A phenylalanine, a broad aromatic ring set in a helix, was the landmark of the site we are going to look at. It belonged to our target, an ASCH domain-containing protein from Eubacteriales, and facing it was a helical minibinder of 81 residues. All the structures and binding outcomes I will describe were computed, and none was measured.

Here is the target, possibly one domain of the full protein: MKAITIWQPWASLLACGGKRFETRSWATSYRGPIAIHAAKKSVFDALALIPVPVALEMKRLIGAEWKDLPTGAVIATANLVGCHGICEVQKDRTSPRVAGYRDCNRIGTWIVASDREVSFGDWTPGRYAWELSDMKIIASVPVSGRQGLWEWKEGAP

And here is the starting binder: VRKPKKKLSRRERRRALRLIDRKYRIALRFRRDARRLGYSDDDANEYLNLVLDAAREAFGYDDDFTHRDLIALLEEYRRSQ

At the outset, the binder's first helix laid Lys23 against target Phe44, Ile26 against Ala48, and Phe30, Ala34 and Leu37 across a hydrophobic patch formed by target Val52, Pro53 and Leu56. Loop residue Tyr39 joined them there. The second helix reached target Phe44, Leu47 and Trp66, among others, and its Glu46 formed a salt bridge with target Lys59. Each candidate was made from the best design so far, which I will call the baseline.

We began with p.Ala34Ser, whose predicted effect on binding, judged against the baseline, was a large reduction. The alanine had rested against target Val52, and with serine the binder could not be placed reliably. A hydroxyl was probably unwelcome beside a hydrocarbon side chain that offered it no hydrogen bond. The starting design stayed.

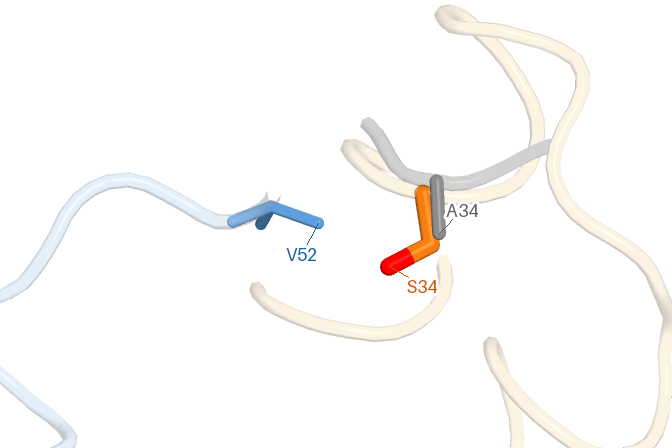
The p.Ala34Ser mutation beside target Val52, with the old side chain gray, the new one orange and the target blue. Dashes in these pictures mark polar contacts in a single prediction; the text follows the consensus of the predictions, so the two can differ.

The mutation p.Leu50Ile, in the second helix, was predicted to disfavor binding strongly and was dropped. Leucine had nestled against target Phe44 and Trp66, whereas isoleucine gave no dependable model of the complex. The two are equally large and similarly greasy, but isoleucine branches nearer the backbone, so I infer that shape mattered here.

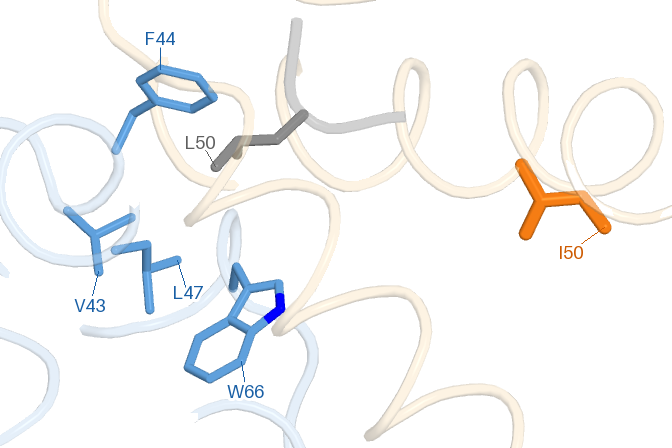
The p.Leu50Ile variant laid onto the earlier pose, with target Val43, Phe44, Leu47 and Trp66.

The p.Ile26Ala candidate's predicted affinity increased. In the first helix, isoleucine had leaned on target Ala48, while alanine only grazed Val52. The binder shifted: its Leu19 now met Ala48, and its Lys23 left Phe44 to lie against target Leu47 and hydrogen-bond to that residue's backbone. Binder Leu37 lost its contact with Pro53, and Tyr39 its contact with Val52. Removing bulk may have let the helix settle more favorably. This became the baseline.

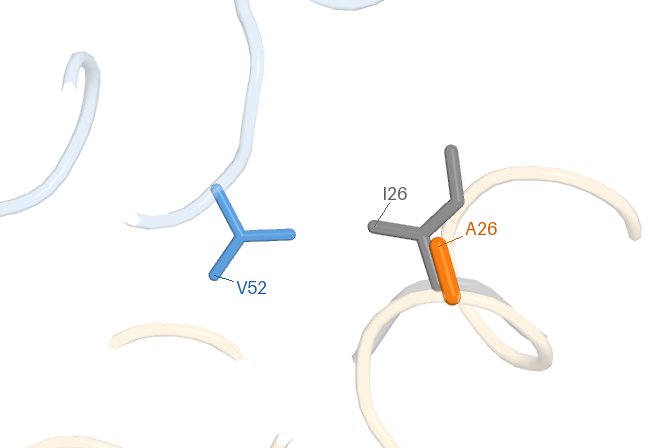
The p.Ile26Ala mutation near target Val52, with the old binder laid onto the new pose.

The computed effect of p.Arg31Tyr, also in the first helix, was a steep fall in binding. Neither side chain held a steady contact with the target, yet the pose moved. Binder Leu19 and Lys23 gave up their new partners, and Lys23, Leu37 and Tyr39 recovered their original ones. The mutation seemed to undo the preceding rearrangement indirectly, and it was discarded.

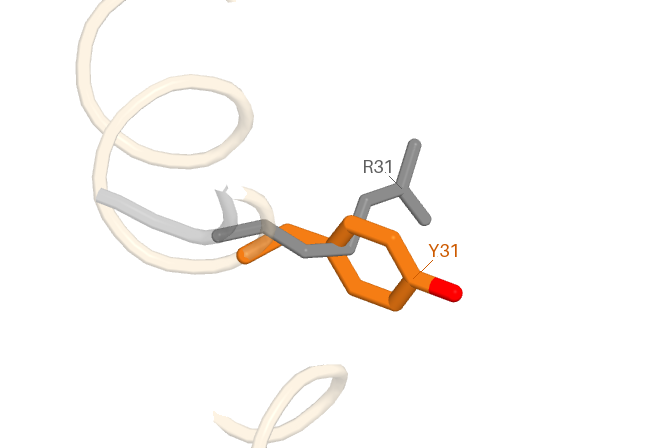
The p.Arg31Tyr mutation, with the old binder laid onto the new pose and no target residue close enough to draw.

In the third helix, p.His67Phe had a roughly neutral influence on modelled binding. Neither histidine nor phenylalanine engaged the target consistently, so the more hydrophobic ring presumably had nothing to add at the interface. The baseline kept its histidine.

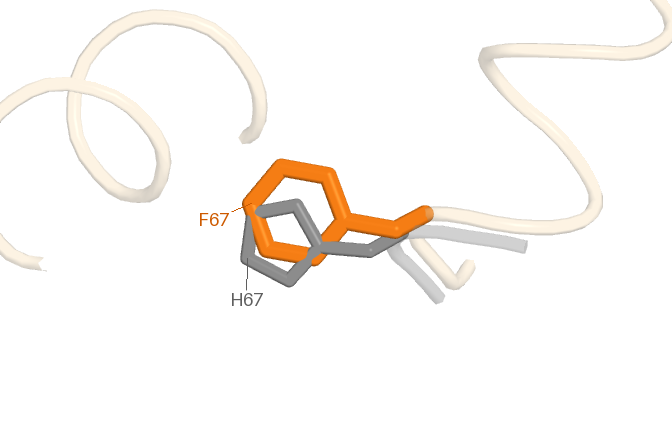
The p.His67Phe mutation, with no target residue close enough to draw.

With p.Tyr39Asp, expected affinity decreased sharply. This loop tyrosine had only brushed target Pro53, and aspartate found no lasting partner. Elsewhere, binder Asp43 gained a salt bridge to target Arg60, while binder Phe30 came away from Leu56. The new ion pair may have been poor compensation for that hydrophobic contact, and tyrosine stayed.

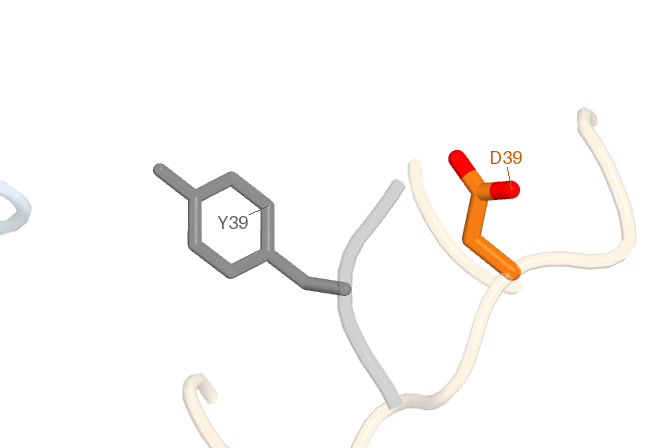
The p.Tyr39Asp mutation, with the old binder laid onto the new pose and no target residue in range.

Judged against the baseline, p.Glu57Tyr brought a reduction in predicted binding. From the second helix, glutamate had hydrogen-bonded to target Ser42 and lain against Phe44. Tyrosine touched both residues but lost the hydrogen bond, which suggested that the carboxylate supplied something mere contact could not. The mutation was not kept.

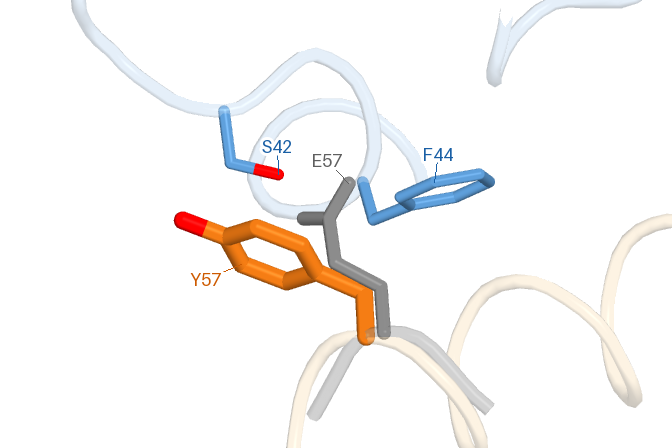
The p.Glu57Tyr mutation with target Ser42 and Phe44.

Back in the first helix, p.Phe30Asn was computed to weigh heavily against binding. The phenylalanine had covered target Val52 and Leu56, and with asparagine no convincing bound arrangement emerged. A small polar amide was probably a poor cover for those aliphatic side chains, and the baseline stood.

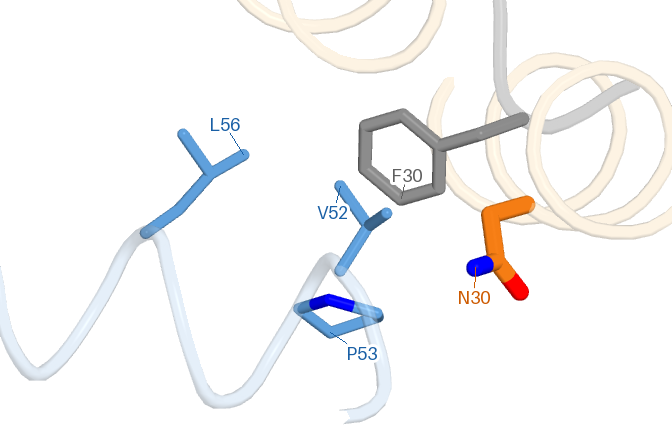
The p.Phe30Asn mutation with target Val52, Pro53 and Leu56.

The p.Leu50Val candidate's modelled affinity fell a long way, and it was set aside. In this baseline, binder Leu50 sat against target Leu47 and Trp66, but valine left the binder's position uncertain. Valine is shorter than leucine and branches early, as isoleucine does, which again pointed to a need for leucine's particular shape.

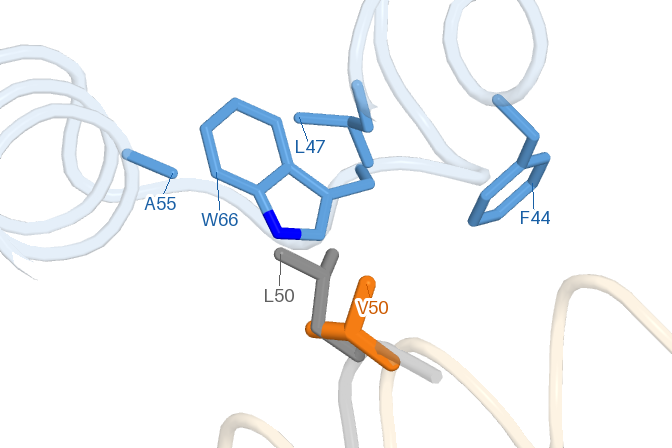
The p.Leu50Val mutation with target Phe44, Leu47, Ala55 and Trp66.

For p.Tyr47Arg, in the second helix, the predicted effect was a large loss of binding. Tyrosine had spread over target Val52, Ala55 and Leu56, while arginine yielded no trustworthy pose. A flexible, charged side chain presumably could not reproduce the ring's fit on this nonpolar surface. Tyrosine remained.

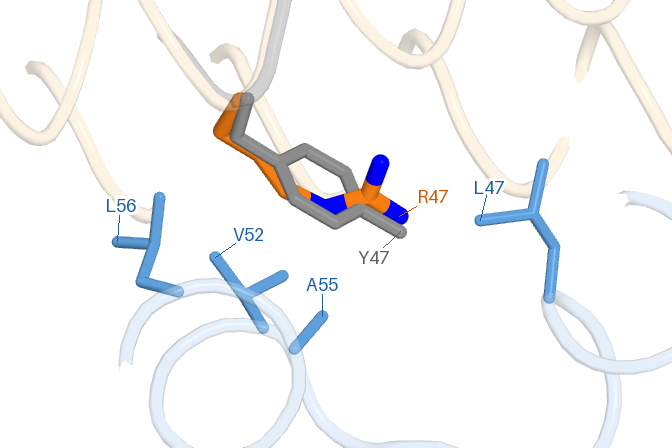
The p.Tyr47Arg variant laid onto the earlier pose, with target Leu47, Val52, Ala55 and Leu56.

The charge reversal p.Glu57Arg strongly disfavored binding in the prediction and was rejected. Where glutamate had engaged target Ser42 and Phe44, arginine gave no reliable complex to inspect. Like tyrosine before it, it removed the carboxylate, and its positive charge may have carried a further cost near target Lys67.

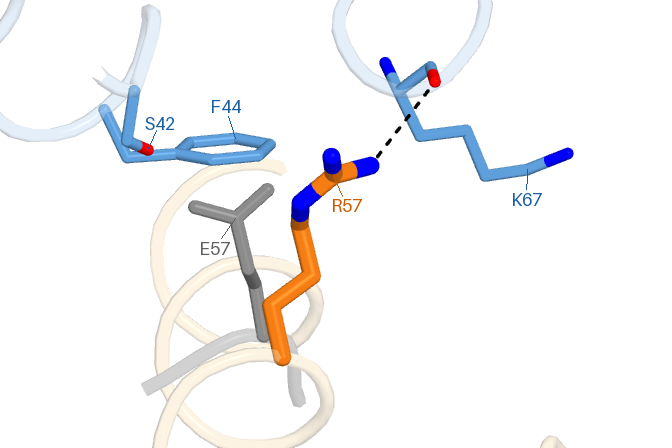
The p.Glu57Arg mutation with target Ser42, Phe44 and Lys67.

Computed affinity dropped greatly for p.Asp43Tyr, early in the second helix. The aspartate had made only glancing contact with target Leu56, yet with tyrosine the binder found no well-defined placement. The large ring may have lacked room, though so light a contact did not really explain the result. The baseline was unchanged.

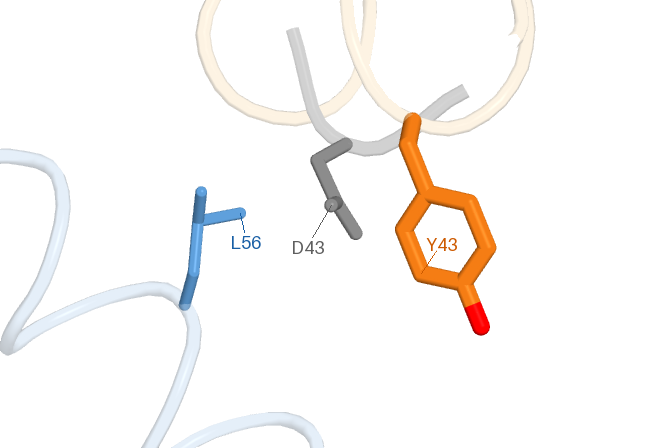
The p.Asp43Tyr variant laid onto the earlier pose, with target Leu56.

The predicted effect of p.Asp41Glu, close by on that helix, was about neutral. Neither acid had a steady partner on the target, and the mutation preserved the charge. Binder Arg56 came near the similarly charged target Lys67, apparently at little net cost. Aspartate was retained.

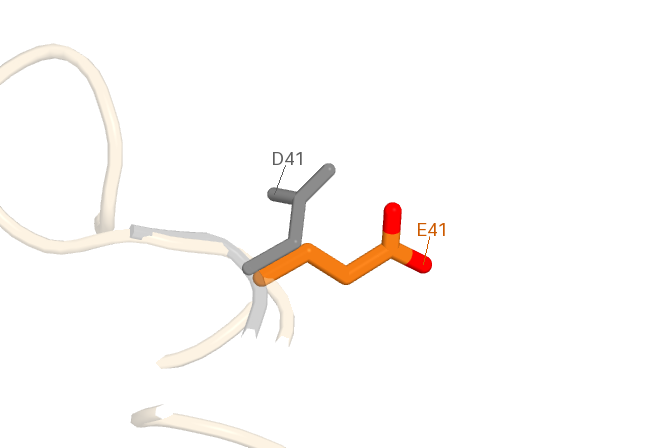
The p.Asp41Glu mutation, with no target residue near enough to show.

Further along the second helix, p.Ala54Ile was expected to hinder binding severely. Alanine's methyl group had sat directly against target Phe44, and with isoleucine the binding geometry became uncertain. I read this as a tight spot, where added hydrophobic bulk probably had nowhere to go. Alanine stayed.

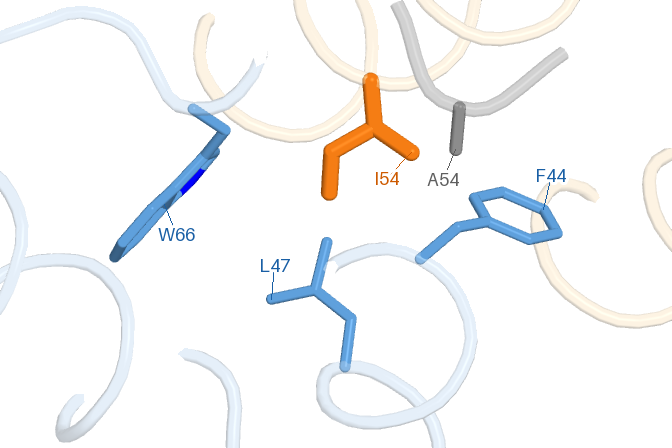
The p.Ala54Ile mutation with target Phe44, Leu47 and Trp66.

The p.Tyr39Leu candidate's predicted affinity decreased greatly. In place of tyrosine's light touch on target Pro53, leucine made firm contact with Leu56. The binder moved, however, and its Lys23 traded the contact and backbone hydrogen bond at target Leu47 for a salt bridge with Asp45, while its Leu19 left Ala48. A local gain seemed to have cost a better overall seating, and the candidate was dropped.

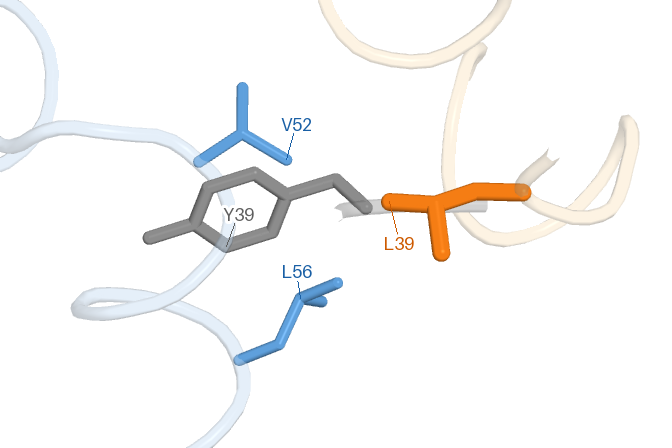
The p.Tyr39Leu mutation with target Val52 and Leu56, the old binder laid onto the new pose.

Within the binding face, p.Leu50Phe was modelled as strongly disfavoring binding and was not adopted. Phenylalanine kept leucine's contacts with target Leu47 and Trp66 and also reached Val43, so the contacts alone did not account for the loss. Taken with isoleucine and valine, it suggested that this position needed a specific fit as well as hydrophobicity.

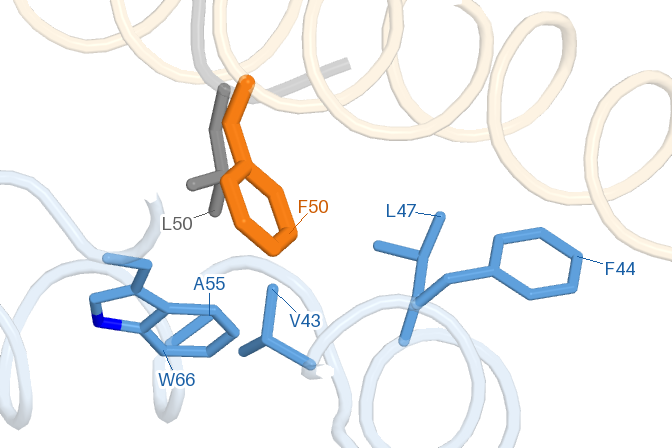
The p.Leu50Phe mutation with target Val43, Phe44, Leu47, Ala55 and Trp66.

With p.Ala58Tyr, computed affinity for the target increased. This second-helix alanine had made no steady contact. Tyrosine lay against target Phe44 and hydrogen-bonded to the backbone of Phe44 and Asp45, as well as to the Asp45 side chain. A ring tipped with a hydroxyl plausibly suited a spot where an aromatic surface adjoined polar groups. This candidate, still carrying p.Ile26Ala, became the baseline.

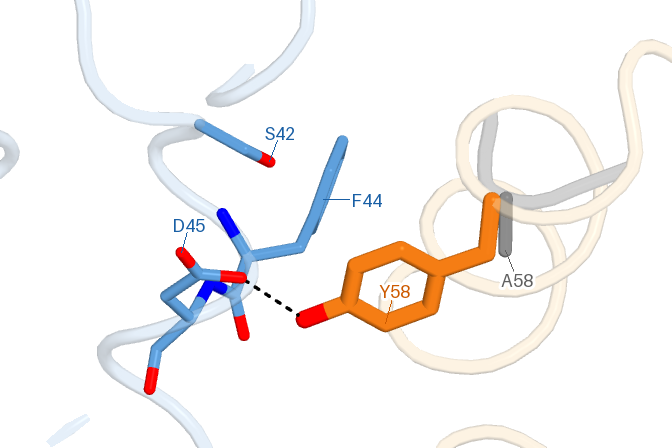
The p.Ala58Tyr mutation with target Ser42, Phe44 and Asp45.

Against that baseline, the effect of p.Tyr39Ile was a large reduction in predicted binding. Tyrosine had skimmed target Pro53, and isoleucine held no steady contact, a difference too small to explain the outcome. Since aspartate and leucine had also fared badly, the tyrosine may have helped to shape the binder's loop. It was kept.

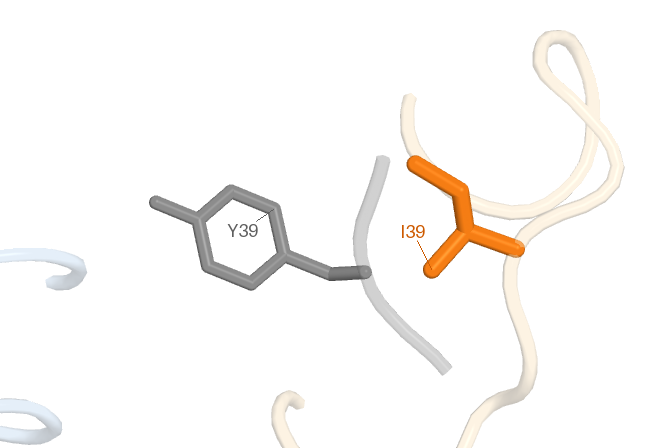
The p.Tyr39Ile mutation, with the old binder laid onto the new pose and no target residue in range.

In the second helix, p.Tyr47Trp was predicted to work strongly against binding, and the baseline held. Tryptophan met the same target residues as tyrosine, namely Leu47, Val52 and Ala55. Meanwhile, binder Tyr39 settled onto target Pro53, and binder Glu46 lost its close packing with Lys59. The larger ring may have disturbed the neighboring fit, though these modest changes left the size of the loss unexplained.

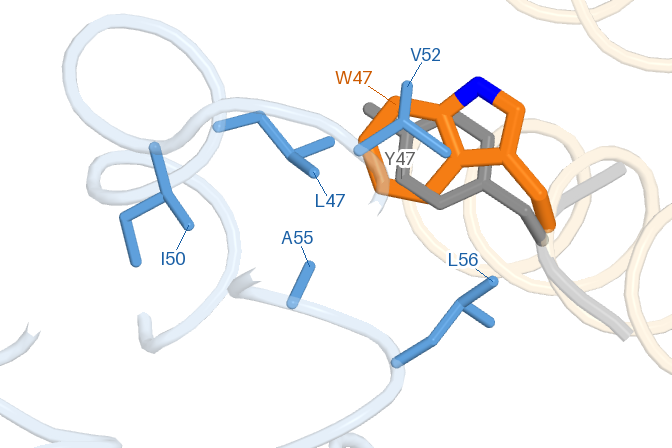
The p.Tyr47Trp mutation with target Leu47, Ile50, Val52, Ala55 and Leu56.

The best design overall therefore carried p.Ile26Ala and p.Ala58Tyr. It was predicted to bind far better than the starting binder, and its interface was modelled with confidence.

Here is its sequence: VRKPKKKLSRRERRRALRLIDRKYRAALRFRRDARRLGYSDDDANEYLNLVLDAAREYFGYDDDFTHRDLIALLEEYRRSQ

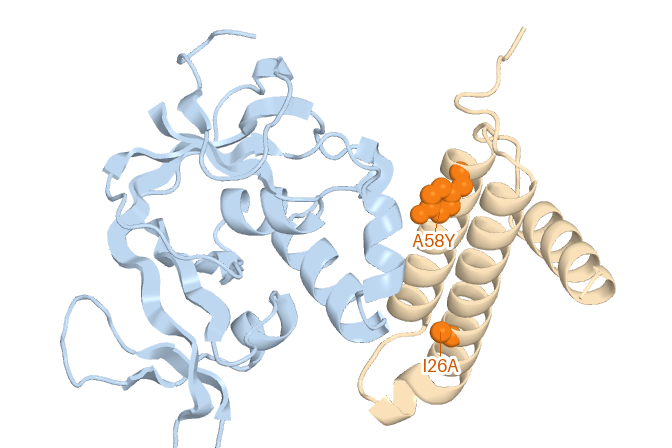
The whole final complex, with the target pale blue, the binder pale orange and the side chains from p.Ile26Ala and p.Ala58Tyr as orange spheres.

So what did this target want from a binder? Around target Phe44, Leu47 and Trp66, the predictions favored a closely fitted second helix, with leucine at binder position 50 and a small alanine at 54. Beside them, they favored side chains that combined contact with Phe44 and hydrogen bonding: glutamate at 57 for target Ser42, and tyrosine at 58 for target Asp45 and the nearby backbone. Over target Val52, Ala55 and Leu56, they favored the binder's aromatic Phe30 and Tyr47.

They also preferred alanine to isoleucine at binder position 26, in a pose that put Leu19 on target Ala48 and Lys23 on the backbone of target Leu47. Binder Glu46 supplied a salt bridge to target Lys59, although none of those three supporting positions was itself mutated.

The things to avoid, by these predictions, were polar replacements at binder positions 30 and 34, a charge or a larger ring at 47, extra bulk at 43 or 54, a different hydrophobic shape at 50, and loss of the carboxylate at 57. They also favored keeping binder Arg31 and Tyr39, where the replacements tried were costly even though those residues made little or no contact with the target.